The target is the bacterial small ribosomal subunit protein uS9.

Target sequence: MNLSSRTYATGRRKTAIARVWLEPGKGDFIINRQPLEHYFERETARMIVQQSLKLLEVADRYNVIATCRGGGKSAQAEAVRHGVSRALCEVDPESRSVIKKAGFLTRDARKKERKKCGQPGARKRFQYSKR

Starting minibinder sequence: GLEALYDRFPDLVELYQREPQAAYRRIAAMPPEEQVMAVATLVGLMLEIDDDDDGPDEEEAMLKVIDQVTLALIREHGYDADELWEQIWDYIEQ

In silico complex, binder last:
């Protein structure tokens, strides 16, 4: 199904989740059924969601249709950036290294050494307290 | 809620952590309504891994499986994307 193809990716930041569809187009950016400028009133958030596209200089070659839920507007903007970045990697695998080096796919690696407690999976039944 | 999802799919969580591609294949073999619950389990697990620093490769593998299952549900089983994600959230938040 490549002729009408959309590329999908889920993005995440903290508790915010973004569902991103990327398709060939003229640069439309729709978030939660609103134009980007209406949904993200802060210019910094609008800049964040476009960072990956502008890094690759393709912002006017793709439309982005995203929905997001959870977290605050800042986290949502970063979740959208994450989803757009993952979708761009699917469309153009050669761009992955550039996007990764810019930090749009992962968190700062230095934080990994500071979080050694806790485990994934609730079924493990470790001494896990609520906060 | 998430506890019910984990109780429903205990082997899936362990399989995912060991071999994400095998987890995808197991999910893909389920009836579509179970695939929705399975992907909701993975989304819930991802959200409990709080900005985690183990995360970039593990989170990417999980997001890849989540993407694959949701796309199959939409493209092959006729789910509307918005309704699918409302069901996913409903399973997580109950």
């Amino acid at each position: 199904m490549n002729l009408s193809s959309r590329t999908y990716a889920t993005g995440r930041r903290k508790t915010a989740i973004a569902r991103v569809w990327l398709e060939p187009g003229k640069g439309d950016f729709i978030i939660n059924r609103q134009p980007l400028e209406h949904y993200f009133e802060r210019e910094t958030a609008r800049m964040i969601v476009q960072q990956s596209l502008k890094l690759l200089e393709v912002a006017d070659r793709y439309n982005v249709i995203a929905t997001c839920r959870g977290g605050g507007k800042s986290a949502q903007a970063e979740a959208v950036r994450h989803g757009v970045s993952r979708a761009l990697c699917e469309v153009d695998p050669e761009s992955r290294s550039v996007i990764k080096k810019a930090g749009f796919l992962t968190r700062d690696a230095r934080k990994k050494e500071r979080k050694k407690c806790g485990q994934p999976g609730a079924r493990k039944r470790f001494q896990y307290s609520k906060r | 809620g998430l506890e019910a999802l984990y109780d429903r799919f205990p082997d899936l969580v362990e399989l995912y952590q060991r071999e994400p591609q095998a987890a995808y294949r197991r999910i893909a073999a389920m009836p579509p309504e179970e695939q929705v619950m399975a992907v909701a389990t993975l989304v819930g697990l991802m959200l409990e891994i709080d900005d985690d620093d183990d995360g970039p490769d593990e989170e990417e593998a999980m997001l890849k499986v989540i993407d694959q299952v949701t796309l199959a549900l939409i493209r092959e089983h006729g789910y509307d994307a918005d309704e699918l994600w409302e069901q996913i959230w409903d399973y997580i938040e109950q």

All the structures and outcomes described here were predicted by a model, and none was measured in an experiment.

The first step was p.Asp7Trp, in binder helix 1, where the aspartate formed a salt bridge with target Arg123. The variant was predicted to come out level with the starting design, which remained the incumbent. The binder shifted, its tryptophan only grazed target Tyr128, and its Thr70 came to rest on target Tyr8. The salt bridge was probably either dispensable or offset by the rearrangement.

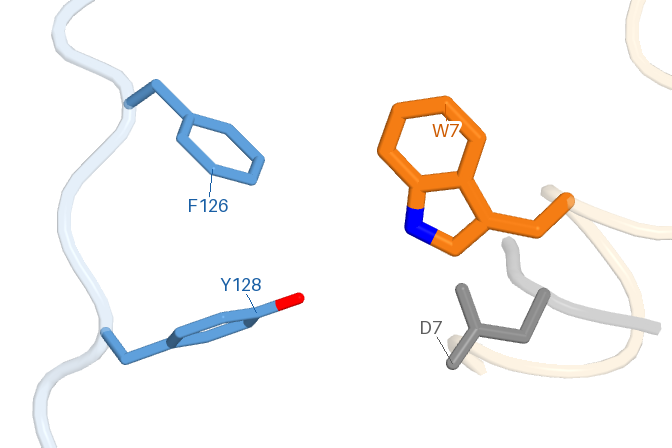
The p.Asp7Trp site with the old binder laid onto the new pose, showing the old side chain in gray, the new one in orange, and target Phe126 and Tyr128 in blue. In every panel, a dashed line is a polar contact in that particular model; the text follows the consensus of the predictions, so the two can differ.

Next came p.Leu47Ala in helix 4, where the leucine lay against target Thr15 and Ile17. Introducing it greatly increased the predicted affinity, and this variant became the incumbent. Alanine kept the Ile17 contact as the binder resettled. Binder Leu63, Ile66 and Thr70 gained packing on target Arg12, Thr10 and Tyr8, respectively, while binder Met46 and Trp85 left Ile17. The smaller side chain likely let helix 5 sit more snugly on the target's strands.

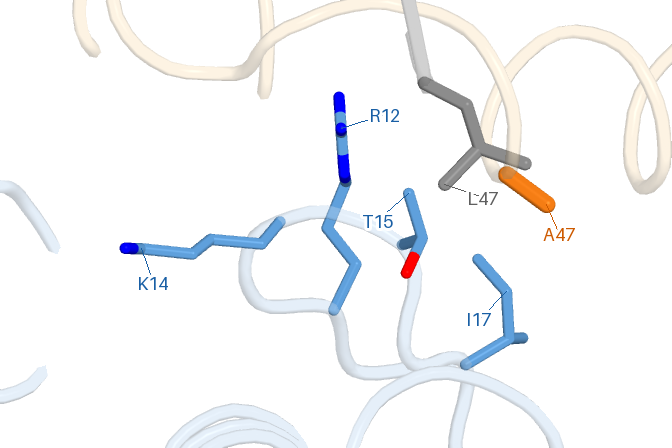
The p.Leu47Ala change beside target Arg12, Lys14, Thr15 and Ile17.

Step three, p.Thr70Val, altered a helix 5 residue resting on target Tyr8. It made for a worse binder in the model and was dropped. Valine still met the tyrosine, though the pose moved. The two side chains are similar in shape, so the threonine hydroxyl may have mattered, although no hydrogen bond from it to the target was evident at this stage.

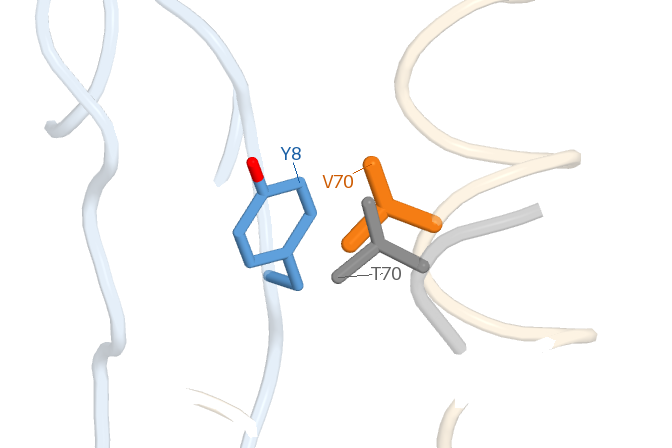
The p.Thr70Val change next to target Tyr8.

In p.Glu59Gln, also in helix 5, the original glutamate both packed against target Arg12 and formed a salt bridge with it. The prediction put this variant about even with the incumbent, which stayed. Glutamine preserved the packing in a shifted pose but gave up the charge pair, suggesting that this particular bridge contributed little.

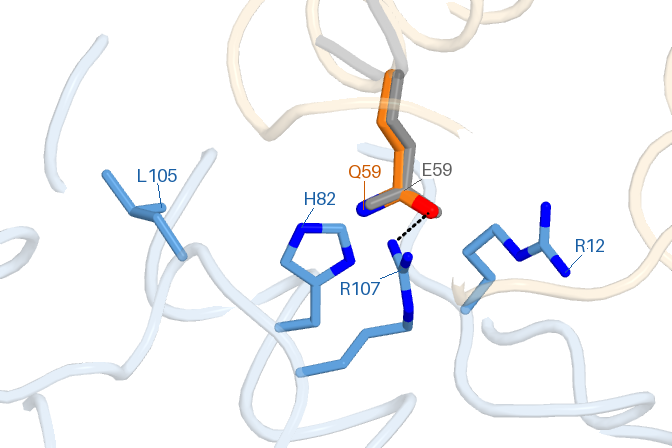
The p.Glu59Gln change with target Arg12, His82, Leu105 and Arg107.

Step five combined p.Asp7Leu/p.Ile66Met/p.Asp67Glu. Binder Asp7 by then had no stable partner, and in helix 5, Ile66 lay on target Thr10. Its neighbor Asp67 packed against target Tyr8 and Ala9, hydrogen-bonded to the backbone and side chain of target Thr10, and paired with target Arg86. Together the changes sharply decreased the computed affinity and were discarded.

Leu7 stayed unengaged and Met66 only brushed the threonine, while Glu67 retained the aspartate's interactions. Elsewhere, binder Pro56, Leu63 and Arg75 lost contacts with target Thr106, Arg12 and Arg6. The longer side chains may have disturbed the fit of helix 5, but no single change could be blamed.

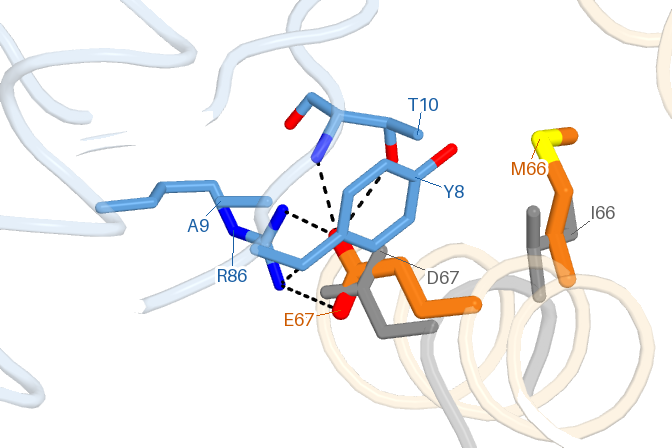
The p.Ile66Met/p.Asp67Glu changes facing target Tyr8, Ala9, Thr10 and Arg86.

With p.Gln17Lys, attention moved to helix 2, where the glutamine only just reached target Arg125. The result was an essentially unchanged binder by prediction, and the incumbent stood. Lysine found no lasting contact. Binder Asp51 gained a salt bridge to target Arg12, and binder Arg75 lost its hydrogen bond to the backbone of target Arg6. Position 17 seemed too peripheral to matter much.

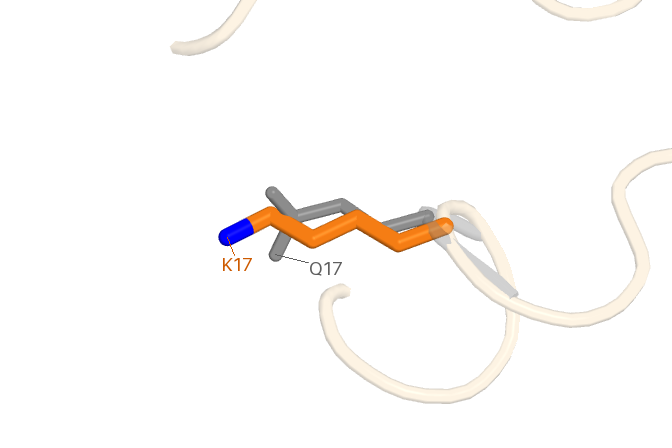
The p.Gln17Lys site, with the old binder laid onto the new pose and no target residue near enough to draw.

Step seven was p.Asp53Glu/p.Leu71Phe/p.Trp85Glu. The binder's loop residue Asp53 skimmed target Gly121, its helix 5 Leu71 sat on target Tyr8 and Trp21, and its helix 6 Trp85 leaned on target Arg19 and Thr67. The combination was predicted to finish ahead of the incumbent, and all three changes were carried forward.

In the new pose, neither Glu53 nor Phe71 held a steady contact. Glu85, however, packed against target Arg19 and Trp21, formed a salt bridge with that arginine, and hydrogen-bonded to target Trp21 and Thr67. Among other adjustments, binder Val43 reached target Ile17 and binder Leu63 left target Arg12. A carboxylate suits a patch of positive charge and hydrogen-bond donors, which offers a plausible explanation, although Glu85 was never introduced alone.

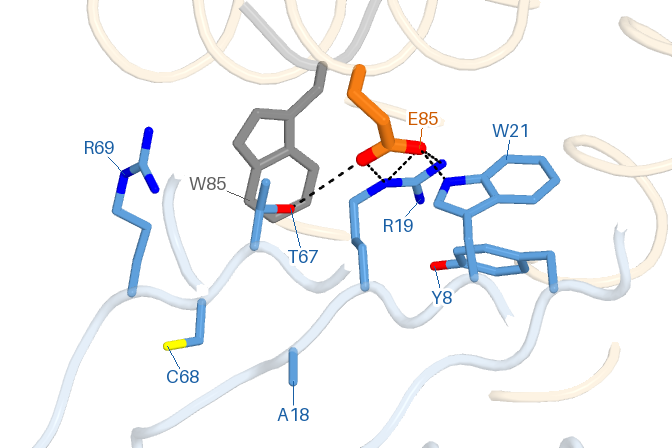
The p.Trp85Glu change among target residues including Arg19, Trp21, Thr67 and Arg69.

Then came p.Asp54Ile, at a loop position whose backbone hydrogen-bonded to target Arg107. Introducing it raised the modelled affinity, giving a new incumbent. The backbone bond persisted, and target Arg12 gained a salt bridge from binder Asp51 and packing from binder Glu59 and Leu63. Isoleucine added no contact of its own, so the benefit was probably indirect. Removing one charge from a very acidic loop may have helped it settle.

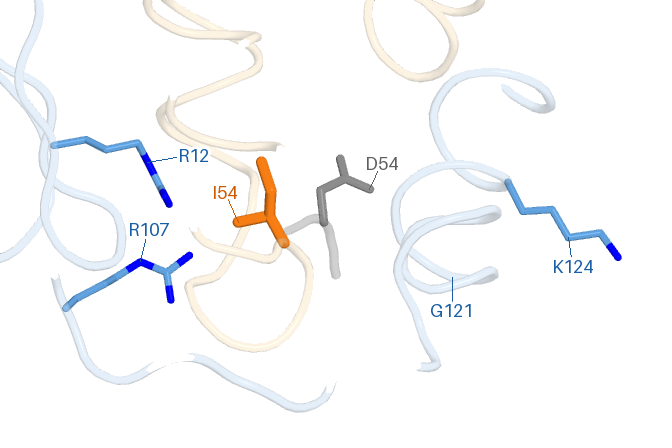
The p.Asp54Ile change with target Arg12, Arg107, Gly121 and Lys124.

Step nine, p.Asp57Tyr, replaced a helix 5 aspartate that had no consistent contact with the target. It made for a binder of much the same predicted strength and was not kept. Tyrosine found no partner either, so its aromatic ring apparently had nothing to add there.

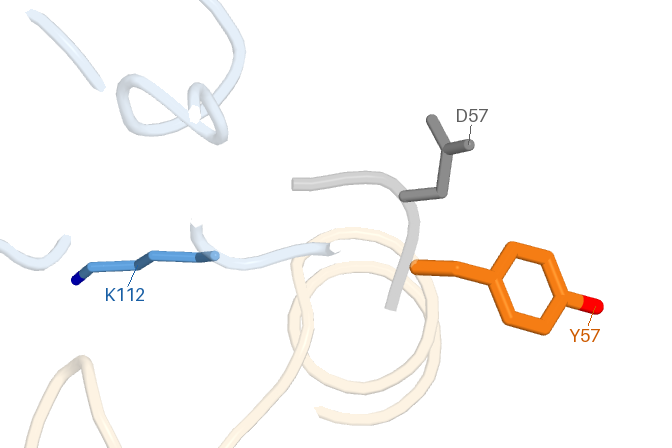
The p.Asp57Tyr change and target Lys112.

The change p.Glu14Phe fell in helix 2, where the glutamate also lacked a stable target partner. The variant was computed to tie with the incumbent, which was retained. The pose moved, but phenylalanine remained unengaged, consistent with a position outside the working interface.

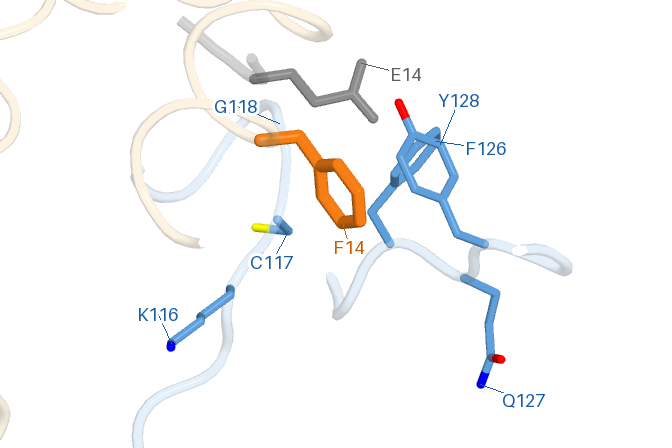
The p.Glu14Phe change with target residues including Lys116, Phe126 and Tyr128.

Step eleven joined p.Ala47Leu/p.Ile66Val/p.Thr70Ile. Binder Ala47 touched target Ile17, and binder Ile66 touched target Thr10. Binder Thr70 now packed against target Tyr8 and Trp21 and hydrogen-bonded to target Arg19. Introducing the trio lowered the predicted affinity by a wide margin, so it was set aside.

Leu47 reached target Ile17 and Arg69, Val66 made only glancing contacts, and Ile70 kept the aromatic packing without the hydrogen bond. Binder Val43 and Leu63 also came away from target Ile17 and Arg86. Renewed bulk at 47 and the missing hydroxyl at 70 would both fit the earlier single changes, though their shares could not be separated from that of Val66.

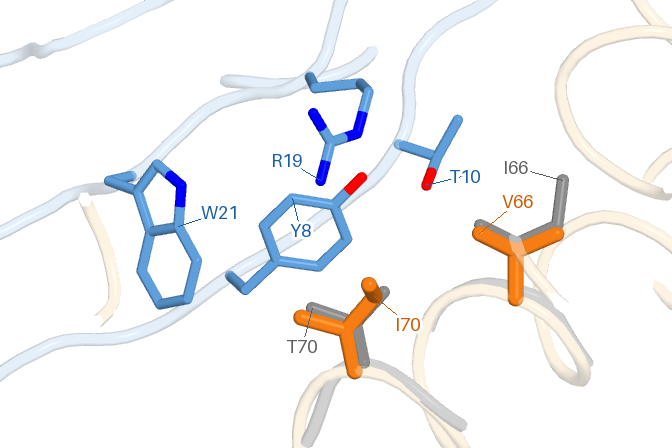
The p.Ile66Val/p.Thr70Ile changes against target Tyr8, Thr10, Arg19 and Trp21.

Next was p.Pro10Gly/p.Glu85Phe/p.Glu93Asp. In the binder, Pro10 of helix 2 had no firm contact, Glu85 held its polar network with target Arg19, Trp21 and Thr67, and Glu93 of helix 6 packed and paired with target Arg69. These changes made for a much worse predicted binder, and none was kept.

The pose shifted, with Gly10 brushing target Gly118 and binder helix 1 picking up contacts around target Gln119. Phe85 lay on the same patch as the glutamate but made none of its polar bonds, and Asp93 kept its salt bridge while losing the packing. Losing the network at 85 is a reasonable suspect, though the shorter acid or a helix-loosening glycine could have contributed.

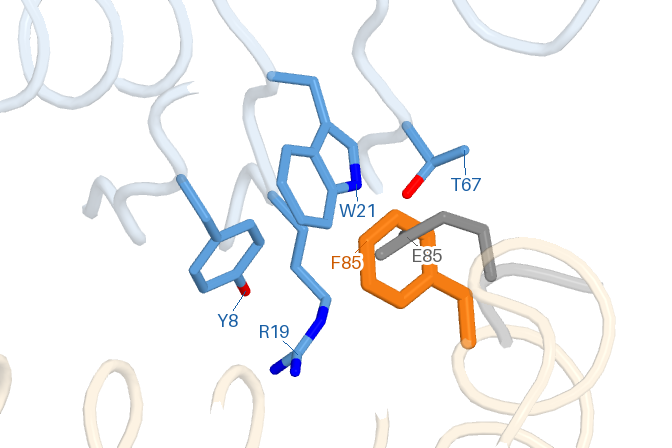
The p.Glu85Phe change beside target Tyr8, Arg19, Trp21 and Thr67.

Step thirteen was p.Asp67Met alone, replacing the aspartate that engaged target Tyr8, Ala9, Thr10 and Arg86. The model placed it far behind the incumbent. Methionine retained only the packing on Tyr8, and in the altered pose binder Asp51 and Ile54 lost their backbone bonds to target Arg107. The carboxylate seemed to anchor helix 5 through hydrogen bonds and a charge pair that a nonpolar side chain could not replace.

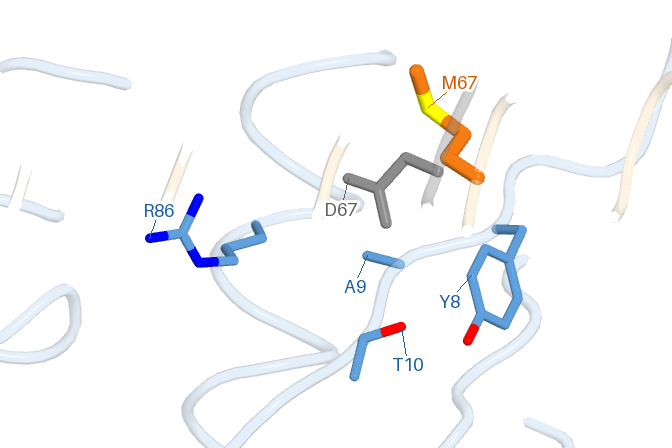
The p.Asp67Met change with target Tyr8, Ala9, Thr10 and Arg86.

In p.Trp89Glu, the outgoing helix 6 tryptophan covered target Arg19, Thr67 and Arg69 and hydrogen-bonded to the threonine. Introducing glutamate reduced the expected affinity, and the incumbent stayed. The new residue scarcely reached target Arg33, and binder Glu85 lost its own bond to target Thr67. A broad indole ring can lie against arginine side chains, and here that apparently counted for more than an opposite charge.

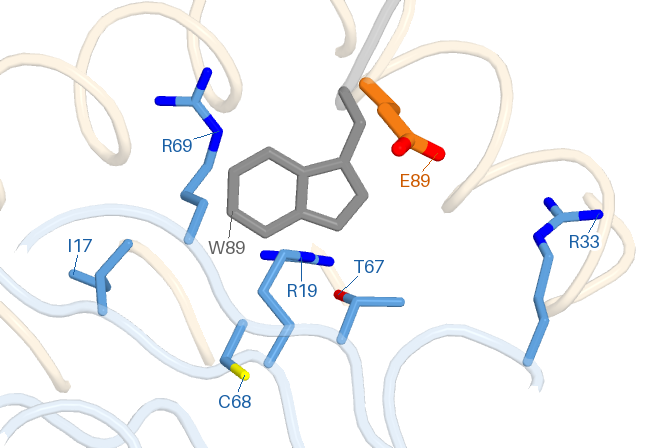
The p.Trp89Glu change among target residues including Arg19, Arg33, Thr67 and Arg69.

Step fifteen brought p.Ile49Val/p.Asp57Gly/p.Glu93Leu. The binder's loop residue Ile49 bonded through its backbone to target Arg12, its Asp57 had no regular partner, and its Glu93 packed and paired with target Arg69. The set made for a weaker binder in the prediction and was dropped.

Val49 kept the backbone bond and Gly57 stayed free, but Leu93 hardly touched the arginine. Binder Glu59 and Leu63 also lost their packing on target Arg12. The missing salt bridge at 93 or extra flexibility in helix 5 could explain the decline, but neither was isolated.

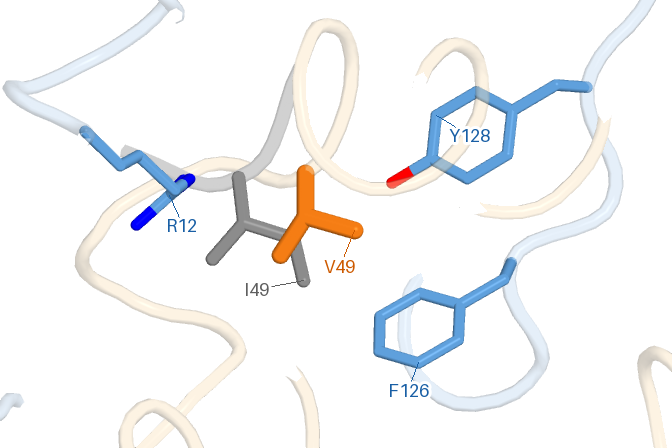
The p.Ile49Val change with target Arg12, Phe126 and Tyr128.

The change p.Lys64Ser shortened a helix 5 lysine that only skirted target Arg86. It was predicted to run level with the incumbent and was not adopted. Serine made the same marginal contact, so removing a positive charge near that arginine seemed to matter little.

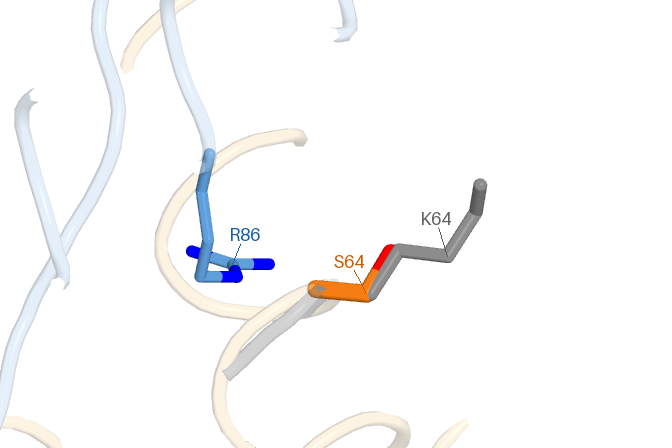
The p.Lys64Ser change near target Arg86.

Step seventeen was p.Ile49Phe/p.Ile54Lys/p.Asp67Tyr. The two binder isoleucines made backbone hydrogen bonds to target Arg12 and Arg107, respectively, and the aspartate held target Tyr8, Ala9, Thr10 and Arg86. Introducing these changes cut the predicted affinity steeply, and they were discarded. The model could not place this variant reliably, so there were no new contacts to interpret. Losing Asp67 probably hurt, as it had with methionine, but the loop changes may have added to the damage.

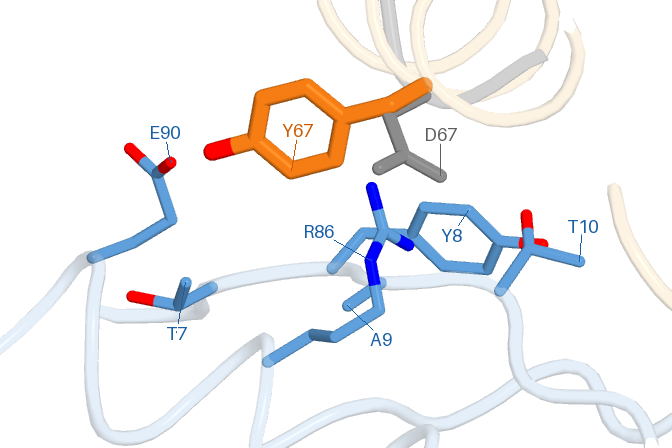
The p.Asp67Tyr change, with the variant laid onto the earlier design's pose, beside target residues including Tyr8, Ala9, Thr10 and Arg86.

The best design overall was the one from step eight, carrying p.Leu47Ala/p.Asp53Glu/p.Asp54Ile/p.Leu71Phe/p.Trp85Glu. It was predicted to bind far better than the start, and its interface was modelled with confidence.

Its sequence: GLEALYDRFPDLVELYQREPQAAYRRIAAMPPEEQVMAVATLVGLMAEIDDDEIGPDEEEAMLKVIDQVTFALIREHGYDADELEEQIWDYIEQ

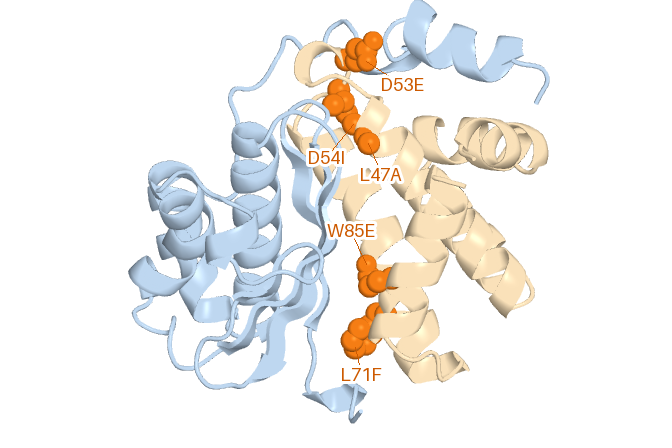
The whole final complex, with the target in pale blue, the binder in pale orange, and the side chains that differ from the start as orange spheres.

For this target, the predictions favor a binder that sits close to the strands and meets their arginines with well-placed side chains. Single changes give the clearest support to binder Asp67 for bonding to target Thr10 and Arg86, a small Ala47 against target Ile17, Thr70 beside target Tyr8 and Arg19, and Trp89 across target Arg19, Thr67 and Arg69. They also favor isoleucine over aspartate at binder position 54, in the loop that holds target Arg12 and Arg107. Combined changes point, less firmly, to binder Glu85 at target Arg19, Trp21 and Thr67, binder Glu93 at target Arg69, and binder Ile66 on target Thr10.

On the binder, the predictions argue against bulk at 47, replacing the aspartate at 67, and putting purely nonpolar residues at 70 or, probably, 85 and 93. Aromatic rings at peripheral positions 7, 14 and 57 offer no predicted gain. Nor is negative charge enough, basic as this target is: the acid at 59 was dispensable, and one at 89 was predicted to do worse than the tryptophan it replaced.